# Minibinder variants against Flavobacteriales 2-amino-4-hydroxy-6-hydroxymethyldihydropteridine pyrophosphokinase

Target sequence: MINLILKNYILKKSTTYLSLGSNIGDRTNNLKNAINSIENLVGKVNKISKFYENPAVGFDGNSFINICVEVVTHLSPNELLNTLLNIENEYGRMRLKSGEYSSRIIDIDIIFYENLSINQNGLVIPHPRMHFRHFVLIPMCDLNPDFIHPVLGLKTSQLLDELEIRGDIVDINFSLED

Starting binder: LEELLDQSDRYFRQIQHARSELQELDEAERTASGGGRREIRAERARVQREFDRFLAEWRAANAAYDAVLEERRRQ

Computed backbone of the complex, before any changes:
């Protein structure tokens, strides 16, 4: 009885914000597939940002396409992290050239989980450096520009306005169903 | 400055993967028997050392970035 009551209490719906990026292969299709995996394994995807290309890329020559998604989930923060890592591993088998630095096709990061502040070894929410990244803050503003960072006390839009480093980032006008 | 953010993100990802691997090894140890359990403990010790190294590097990158940012605010 008590364990069942705790289970029902713990299985509430929680809102989480995720950042997704891809810089290998068919980047938009990789993100589309990742969104589908999130819908199947994590929870309902309520909002999807525009798709942005970040042209600043290191030595590998490929730019990232970045998005954020708002997801409603029954997973705990730890279960969410482990599930997202498994999704990344599912798409990590792509090797295009010998000597590539990363075989990973998709990067998925937890940005926010409700208004929680978690700092455990290897589980840190909000994401520890998202407020310095234009490729996170710009798509986050598509989803919820008024969301308040639970540690910094600033809105997503205010964090974006305070960035000292801004790169060029371009909405590529991609549609998921087309 | 951007390089320090990139280092921090890289080590953060390594920490997350090592954490997940440690959790898998802990589960495997609970269900293993005999010599299999001993080998799992040895692998766990190796992954724990990697985790500790990545955590230290992540903290160093964060501290370096914070130091640069603090210096800029004084100007």
């Amino acid at each position: 009885m008590i364990n069942l009551i705790l289970k029902n209490y713990i299985l509430k719906k929680s809102t989480t914000y995720l950042s997704l990026g891809s810089n290998i292969g068919d980047r938009t299709n990789n993100l589309k597939n990742a969104i589908n995996s999130i819908e199947n394994l994590v929870g309902k995807v309520n909002k999807i940002s525009k798709f942005y290309e970040n042209p600043a890329v290191g030595f590998d020559g490929n730019s990232f396409i970045n998005i954020c998604v708002e997801v409603v989930t029954h997973l705990s923060p730890n279960e969410l992290l482990n599930t997202l890592l498994n999704i990344e591993n599912e798409y990590g088998r792509m090797r295009l050239k010998s000597g590539e630095y990363s075989s990973r096709i998709i990067d998925i990061d937890i940005i926010f989980y409700e208004n929680l502040s978690i700092n455990q070894n290897g589980l840190v929410i909000p994401h520890p450096r998202m407020h310095f990244r234009h490729f996170v803050l710009i798509p986050m503003c598509d989803l919820n520009p008024d969301f308040i960072h639970p540690v910094l006390g600033l809105k997503t839009s205010q964090l974006l306005d305070e960035l000292e480093i801004r790169g060029d980032i371009v909405d590529i006008n991609f549609s998921l169903e087309d | 400055l951007e390089e320090l953010l990139d280092q921090s993100d890289r080590y953060f990802r390594q920490i997350q993967h090592a954490r997940s691997e440690l959790q898998e090894l802990d589960e495997a140890e609970r269900t293993a028997s005999g010599g299999g359990r001993r080998e799992i403990r040895a692998e766990r010790a190796r992954v724990q050392r990697e985790f500790d190294r990545f955590l230290a590097e992540w903290r160093a990158a964060n501290a370096a970035y914070d130091a640069v940012l603090e210096e800029r605010r004084r100007q």

All structures and binding outcomes here are computed, not measured.

## L5P

The first swap puts proline at binder Leu5, in helix 1, which rests against target Arg129, Phe132 and Arg133 and makes a backbone hydrogen bond to Arg133. The variant is predicted to associate less readily than the parent sequence (the best design so far) and is dropped. No reliable binding mode emerges, plausibly because proline distorts the helix.

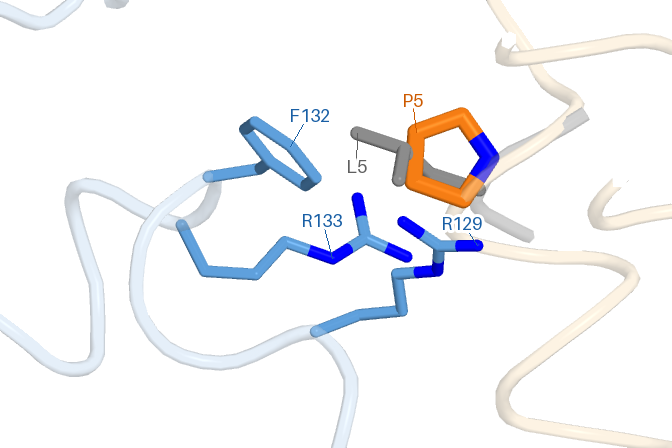
L5P overlaid on the parent's pose by target Arg129, Phe132 and Arg133, with the old side chain gray, the new orange and target residues blue. Each close-up shows one of several predicted models, with close polar atoms joined by dashes; only those that persist from model to model count as bonds in the text.

## F12V

Valine replaces binder Phe12, which lies against target Val124, His127 and Pro128 from helix 1. The predicted verdict is a loss, so Phe12 stays. The binder's placement becomes uncertain; valine may be too short for this patch, and its β-branching suits helices poorly.

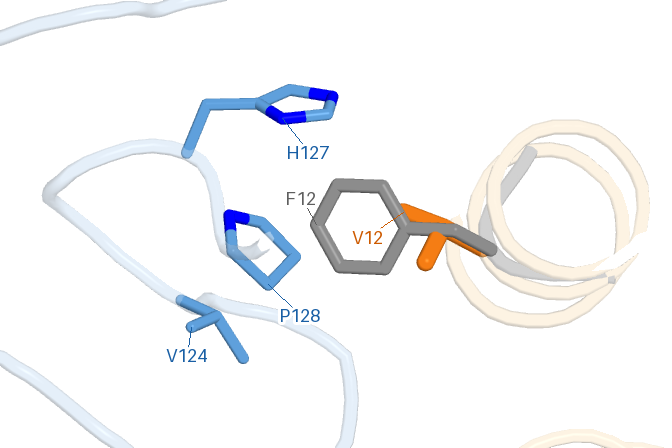
F12V overlaid on the parent's pose, with target Val124, His127 and Pro128.

## D9Q/Q16A

Two helix 1 residues change: Asp9, salt-bridged to target Arg133, and Gln16, nestled against target Leu81 and Leu85. By the model's reckoning, this variant binds more weakly, and neither swap is kept. It has no dependable pose. Lost charge pairing, lost packing or both could be responsible.

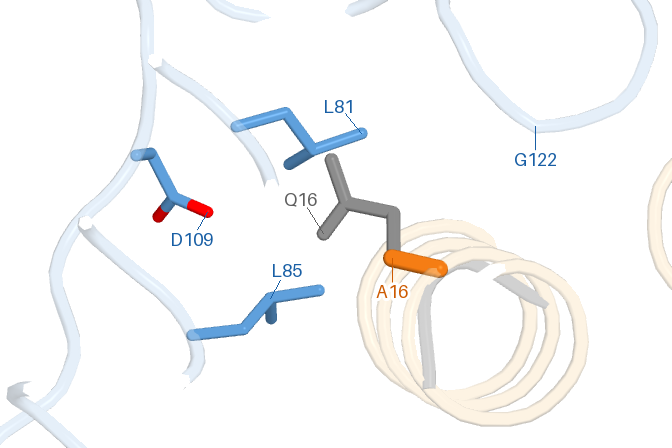
Q16A overlaid on the parent's pose, with target Leu81, Leu85, Asp109 and Gly122.

## Q23N

This swap shortens binder Gln23, which hydrogen-bonds from helix 1 to target Asn78 and Asn82. For predicted binding it is neutral, and the parent sequence stands. Asn23 finds no lasting partner, the binder shifts, and its Leu5 leaves target Phe132, suggesting that these contacts are dispensable.

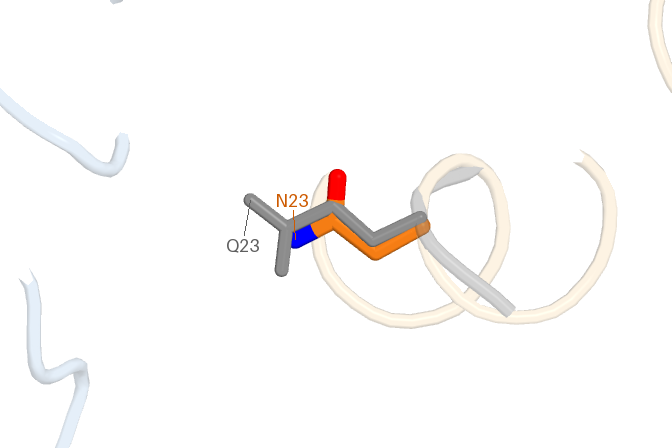
Q23N with the old binder overlaid on the new pose, and no target residue near enough to draw.

## F12I

Isoleucine now replaces the binder's Phe12 ring beside target Val124, His127 and Pro128. The swap is expected to leave the binder less able to bind, and is set aside. As with valine, no convincing pose appears, so a β-branched side chain may fit poorly here.

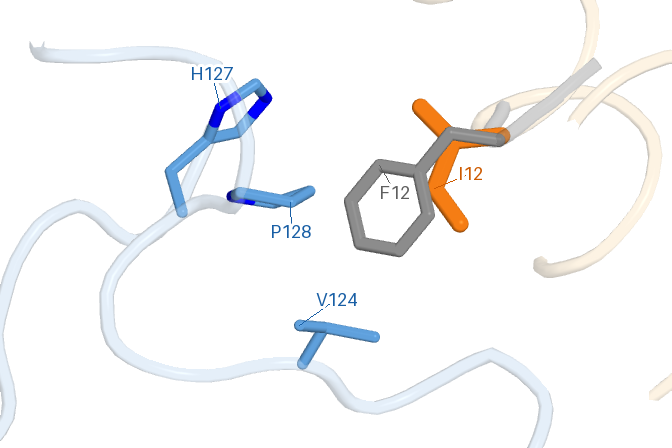
F12I with target Val124, His127 and Pro128.

## R19Q

Glutamine replaces Arg19 of helix 1, which hydrogen-bonds to target Asn78 and the Asn121 backbone and lies along Gly122 and Leu123. The modelled variant associates less readily, so Arg19 remains. Its position on the target is unresolved; glutamine perhaps lacks the reach to span these partners.

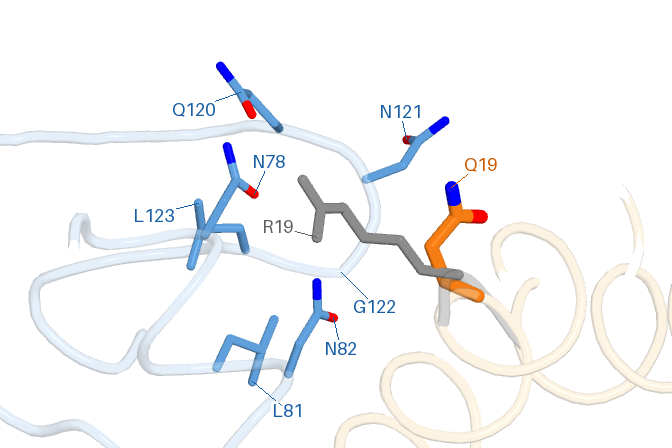
R19Q with target residues including Asn78, Asn121, Gly122 and Leu123.

## Y65I

In binder helix 2, isoleucine replaces Tyr65, which leans on target Phe132. The computed verdict is a gain, and Y65I joins the parent sequence. The pose shifts, with Ile65 only grazing target Arg129. That contact does not explain the improvement.

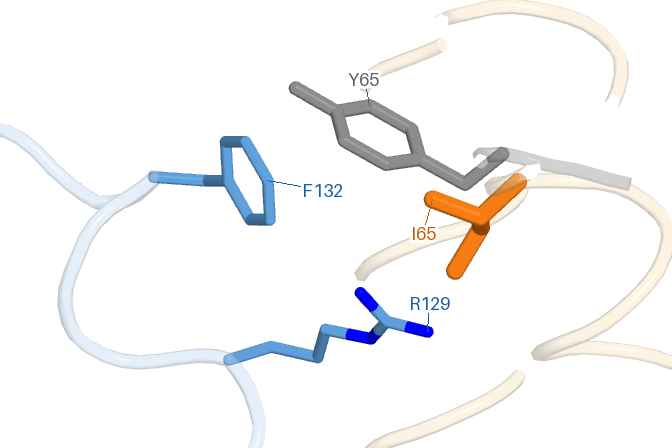
Y65I with target Arg129 and Phe132.

## S20L

Binder Ser20, hydrogen-bonded from helix 1 to target Asn82, becomes leucine. The model reckons this a far stronger binder, and the swap is carried forward. Leu20 covers Asn82 and Leu85 on a target helix. Binder Gln16 also gains target Gly122, while binder His17 touches and hydrogen-bonds to target Arg93. Burying nonpolar surface probably outweighs the lost hydrogen bond, and leucine also favors a helix.

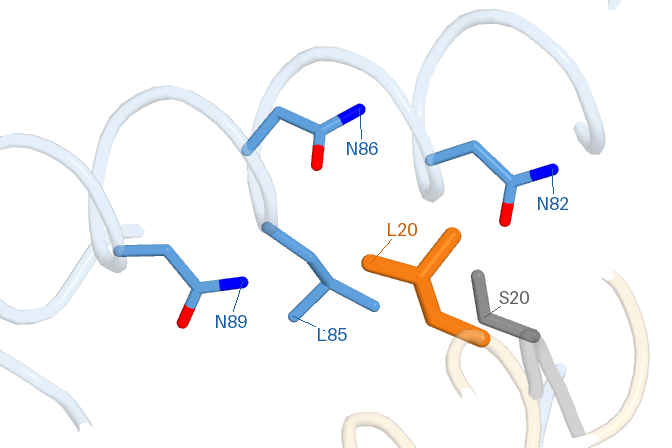
S20L with target Asn82, Leu85, Asn86 and Asn89.

## Q16I

Isoleucine replaces binder Gln16, now in contact with target Leu81, Leu85 and Gly122. The swap is predicted to be severely detrimental and is discarded. The binder cannot be placed with confidence. Despite the neighboring leucines, this site may need a slender, flexible side chain with a polar tip.

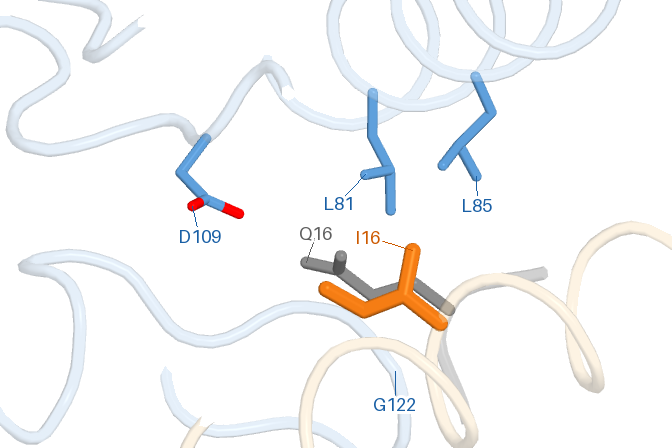
Q16I with target Leu81, Leu85, Asp109 and Gly122.

## E21D

This swap shortens Glu21 of helix 1, which lies against target Arg95 in a salt bridge and hydrogen-bonds to target Tyr101. The binder is expected to be about as able to bind, so Glu21 stays. Asp21 bonds to and touches Tyr101 but loses Arg95, and binder Gln16 loses target Gly122. The salt bridge apparently contributes little.

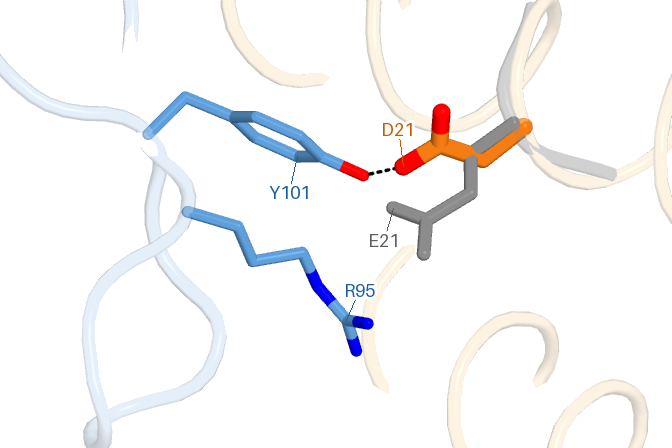
E21D with target Arg95 and Tyr101.

## R13E

The charge reverses at Arg13 of helix 1, which forms salt bridges with target Asp107 and Asp109 while close to the positive Arg104. This variant is predicted to associate far less readily and is dropped. Glu13 pairs with target Arg104 instead, and the binder's His17 trades its bond to target Glu88 for one to Arg104, among other shifts. One new salt bridge seemingly cannot repay abandoning both aspartates.

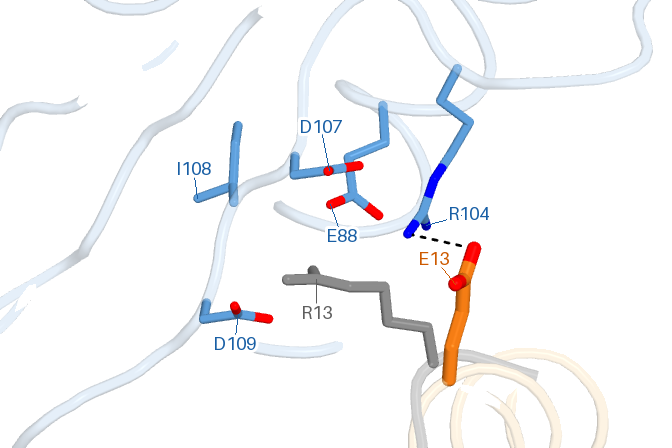
R13E with target Glu88, Arg104, Asp107 and Asp109.

## Q14R/L20S

In helix 1, arginine replaces Gln14, which touches target Glu100 and Tyr101 and bonds to the latter's backbone, while serine replaces Leu20 over target Asn82 and Leu85. The predicted verdict is a large loss, and neither swap survives. Arg14 holds no stable contact, Ser20 only brushes its neighbors, and binder His17 moves from target Arg93 to Arg104. Losing leucine is a likely cause, given S20L, though Q14R may contribute.

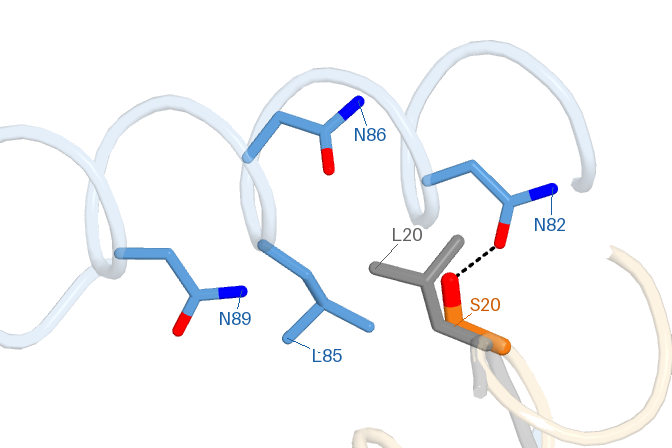
L20S with target Asn82, Leu85, Asn86 and Asn89.

## F12L/R13K

This variant changes binder Phe12, on target Val124, His127 and Pro128, and binder Arg13, paired with target Asp107 and Asp109. By the model's reckoning it binds more strongly, and both swaps enter the parent sequence.

Leu12 fits against target Gly122, Val124 and Pro128. Lys13 bridges target Glu88 and Asp109, bonds to the Ile108 backbone and no longer crowds Arg104. Binder Gln16 gains a hydrogen bond to the target's Gly122 backbone, and binder His17 exchanges target Arg93 for Arg104. Leucine may preserve packing without β-branching, and lysine may suit the acidic cluster better, but their contributions cannot be separated.

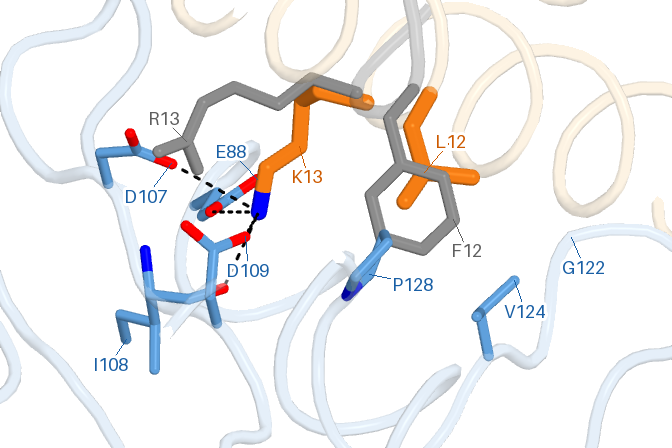
F12L/R13K with target residues including Glu88, Asp109, Val124 and Pro128.

## Q16E/I65D

Acids replace binder Gln16, which meets target Leu81, Leu85 and Gly122, and binder Ile65, now resting on target Arg129. For computed binding the pair is strongly detrimental, and it is rejected. Asp65 forms a salt bridge with Arg129. Glu16 keeps both leucines but loses Gly122 and sits near target Asp109, while binder Leu12 loses target Gly122 and Val124. Repulsion from Asp109 is a plausible cause, although neither swap is tested alone.

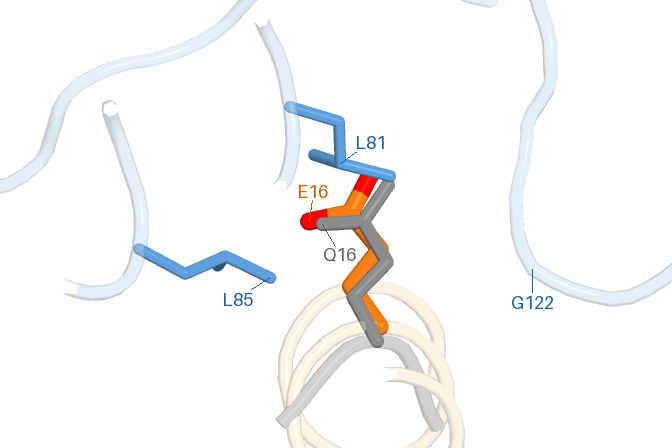
Q16E with target Leu81, Leu85 and Gly122.

## L20Y/W58V

Tyrosine replaces binder Leu20, over target Asn82 and Leu85, and valine replaces Trp58 of helix 2, against target Val124. The binder is expected to be less able to bind, so the parent sequence stands. Tyr20 keeps Asn82 and hydrogen-bonds to target Asn86 but gives up Leu85; Val58 makes no consistent contact. Either loss of nonpolar packing could account for the result.

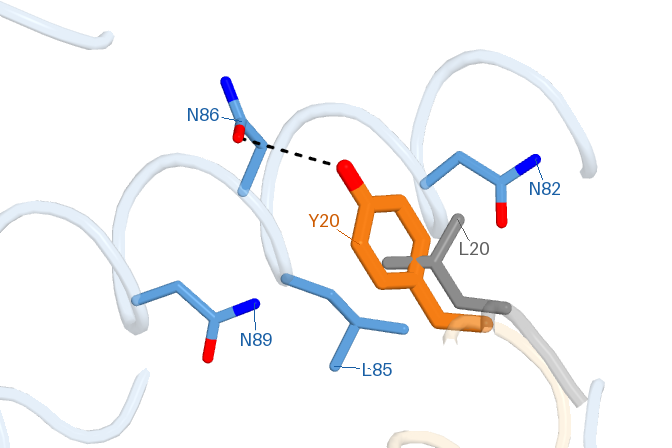
L20Y with target Asn82, Leu85, Asn86 and Asn89.

## H17Y

Tyrosine replaces His17 of helix 1, which touches target Leu85 and Arg104 and hydrogen-bonds to Glu88, Asn89 and Arg104. The variant is predicted to associate about as readily, and His17 is retained. Tyr17 lies on target Leu85 and Asn89 and bonds to Glu88 and the Leu85 backbone, apparently trading one set of contacts for a comparable one.

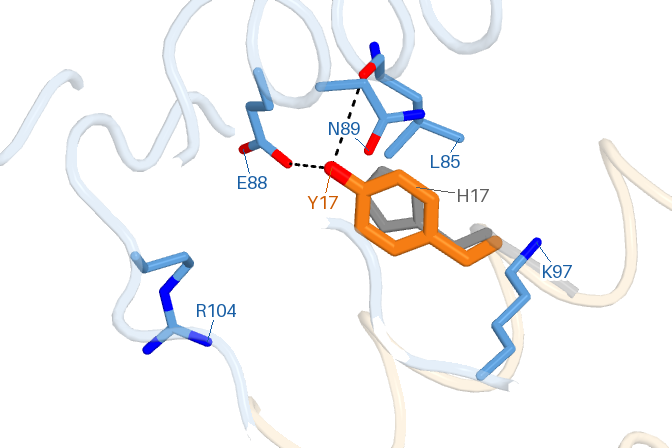
H17Y with target Leu85, Glu88, Asn89, Lys97 and Arg104.

## F12L/R13K/S20L/Y65I

The best design carries these four swaps and is predicted to bind far better than the starting binder.

Final sequence: LEELLDQSDRYLKQIQHARLELQELDEAERTASGGGRREIRAERARVQREFDRFLAEWRAANAAIDAVLEERRRQ

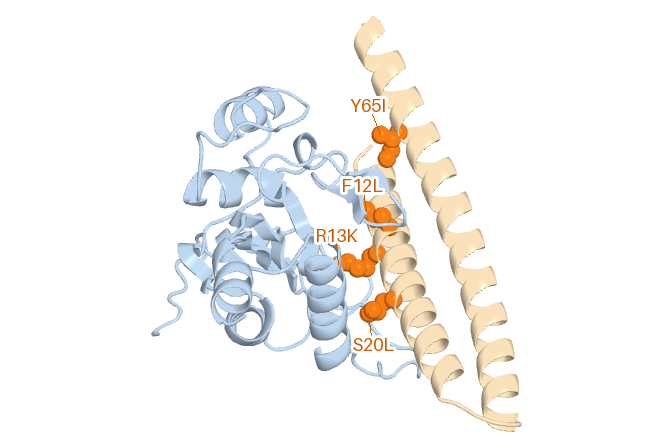
The final complex, with the target pale blue, the binder pale orange and the side chains changed by F12L/R13K/S20L/Y65I as orange spheres.

## What the target wants

The predictions favor an interface carried mainly by binder helix 1. The clearest gain is leucine at position 20, covering target Asn82 and Leu85. Position 13 favors a positive charge facing the acidic cluster around target Asp109. Position 12 suits phenylalanine or leucine against target Val124 and Pro128, with Leu12 and Lys13 the best pairing tried. Position 16 favors glutamine, which can pack against target Leu81 and Leu85 while bonding to Gly122. Binder Arg19 is worth keeping, although it is not among the final contacts.

Binder Glu2, Asp6 and Asp9 pair with target Arg133, and helix 2 adds Trp58 on target Val124, Asn62 and Ile65 on Arg129, and Leu69 on Phe132. Of these positions only 65 is tested alone, and it prefers isoleucine to tyrosine. Positions 17, 21 and 23 each tolerate the one swap tried.

The predictions argue against proline at 5, β-branched residues at 12 or 16, glutamate at 13 and glutamine at 19. Paired swaps also cast doubt on glutamine at 9, alanine or glutamate at 16, arginine at 14, tyrosine at 20, valine at 58 and aspartate at 65.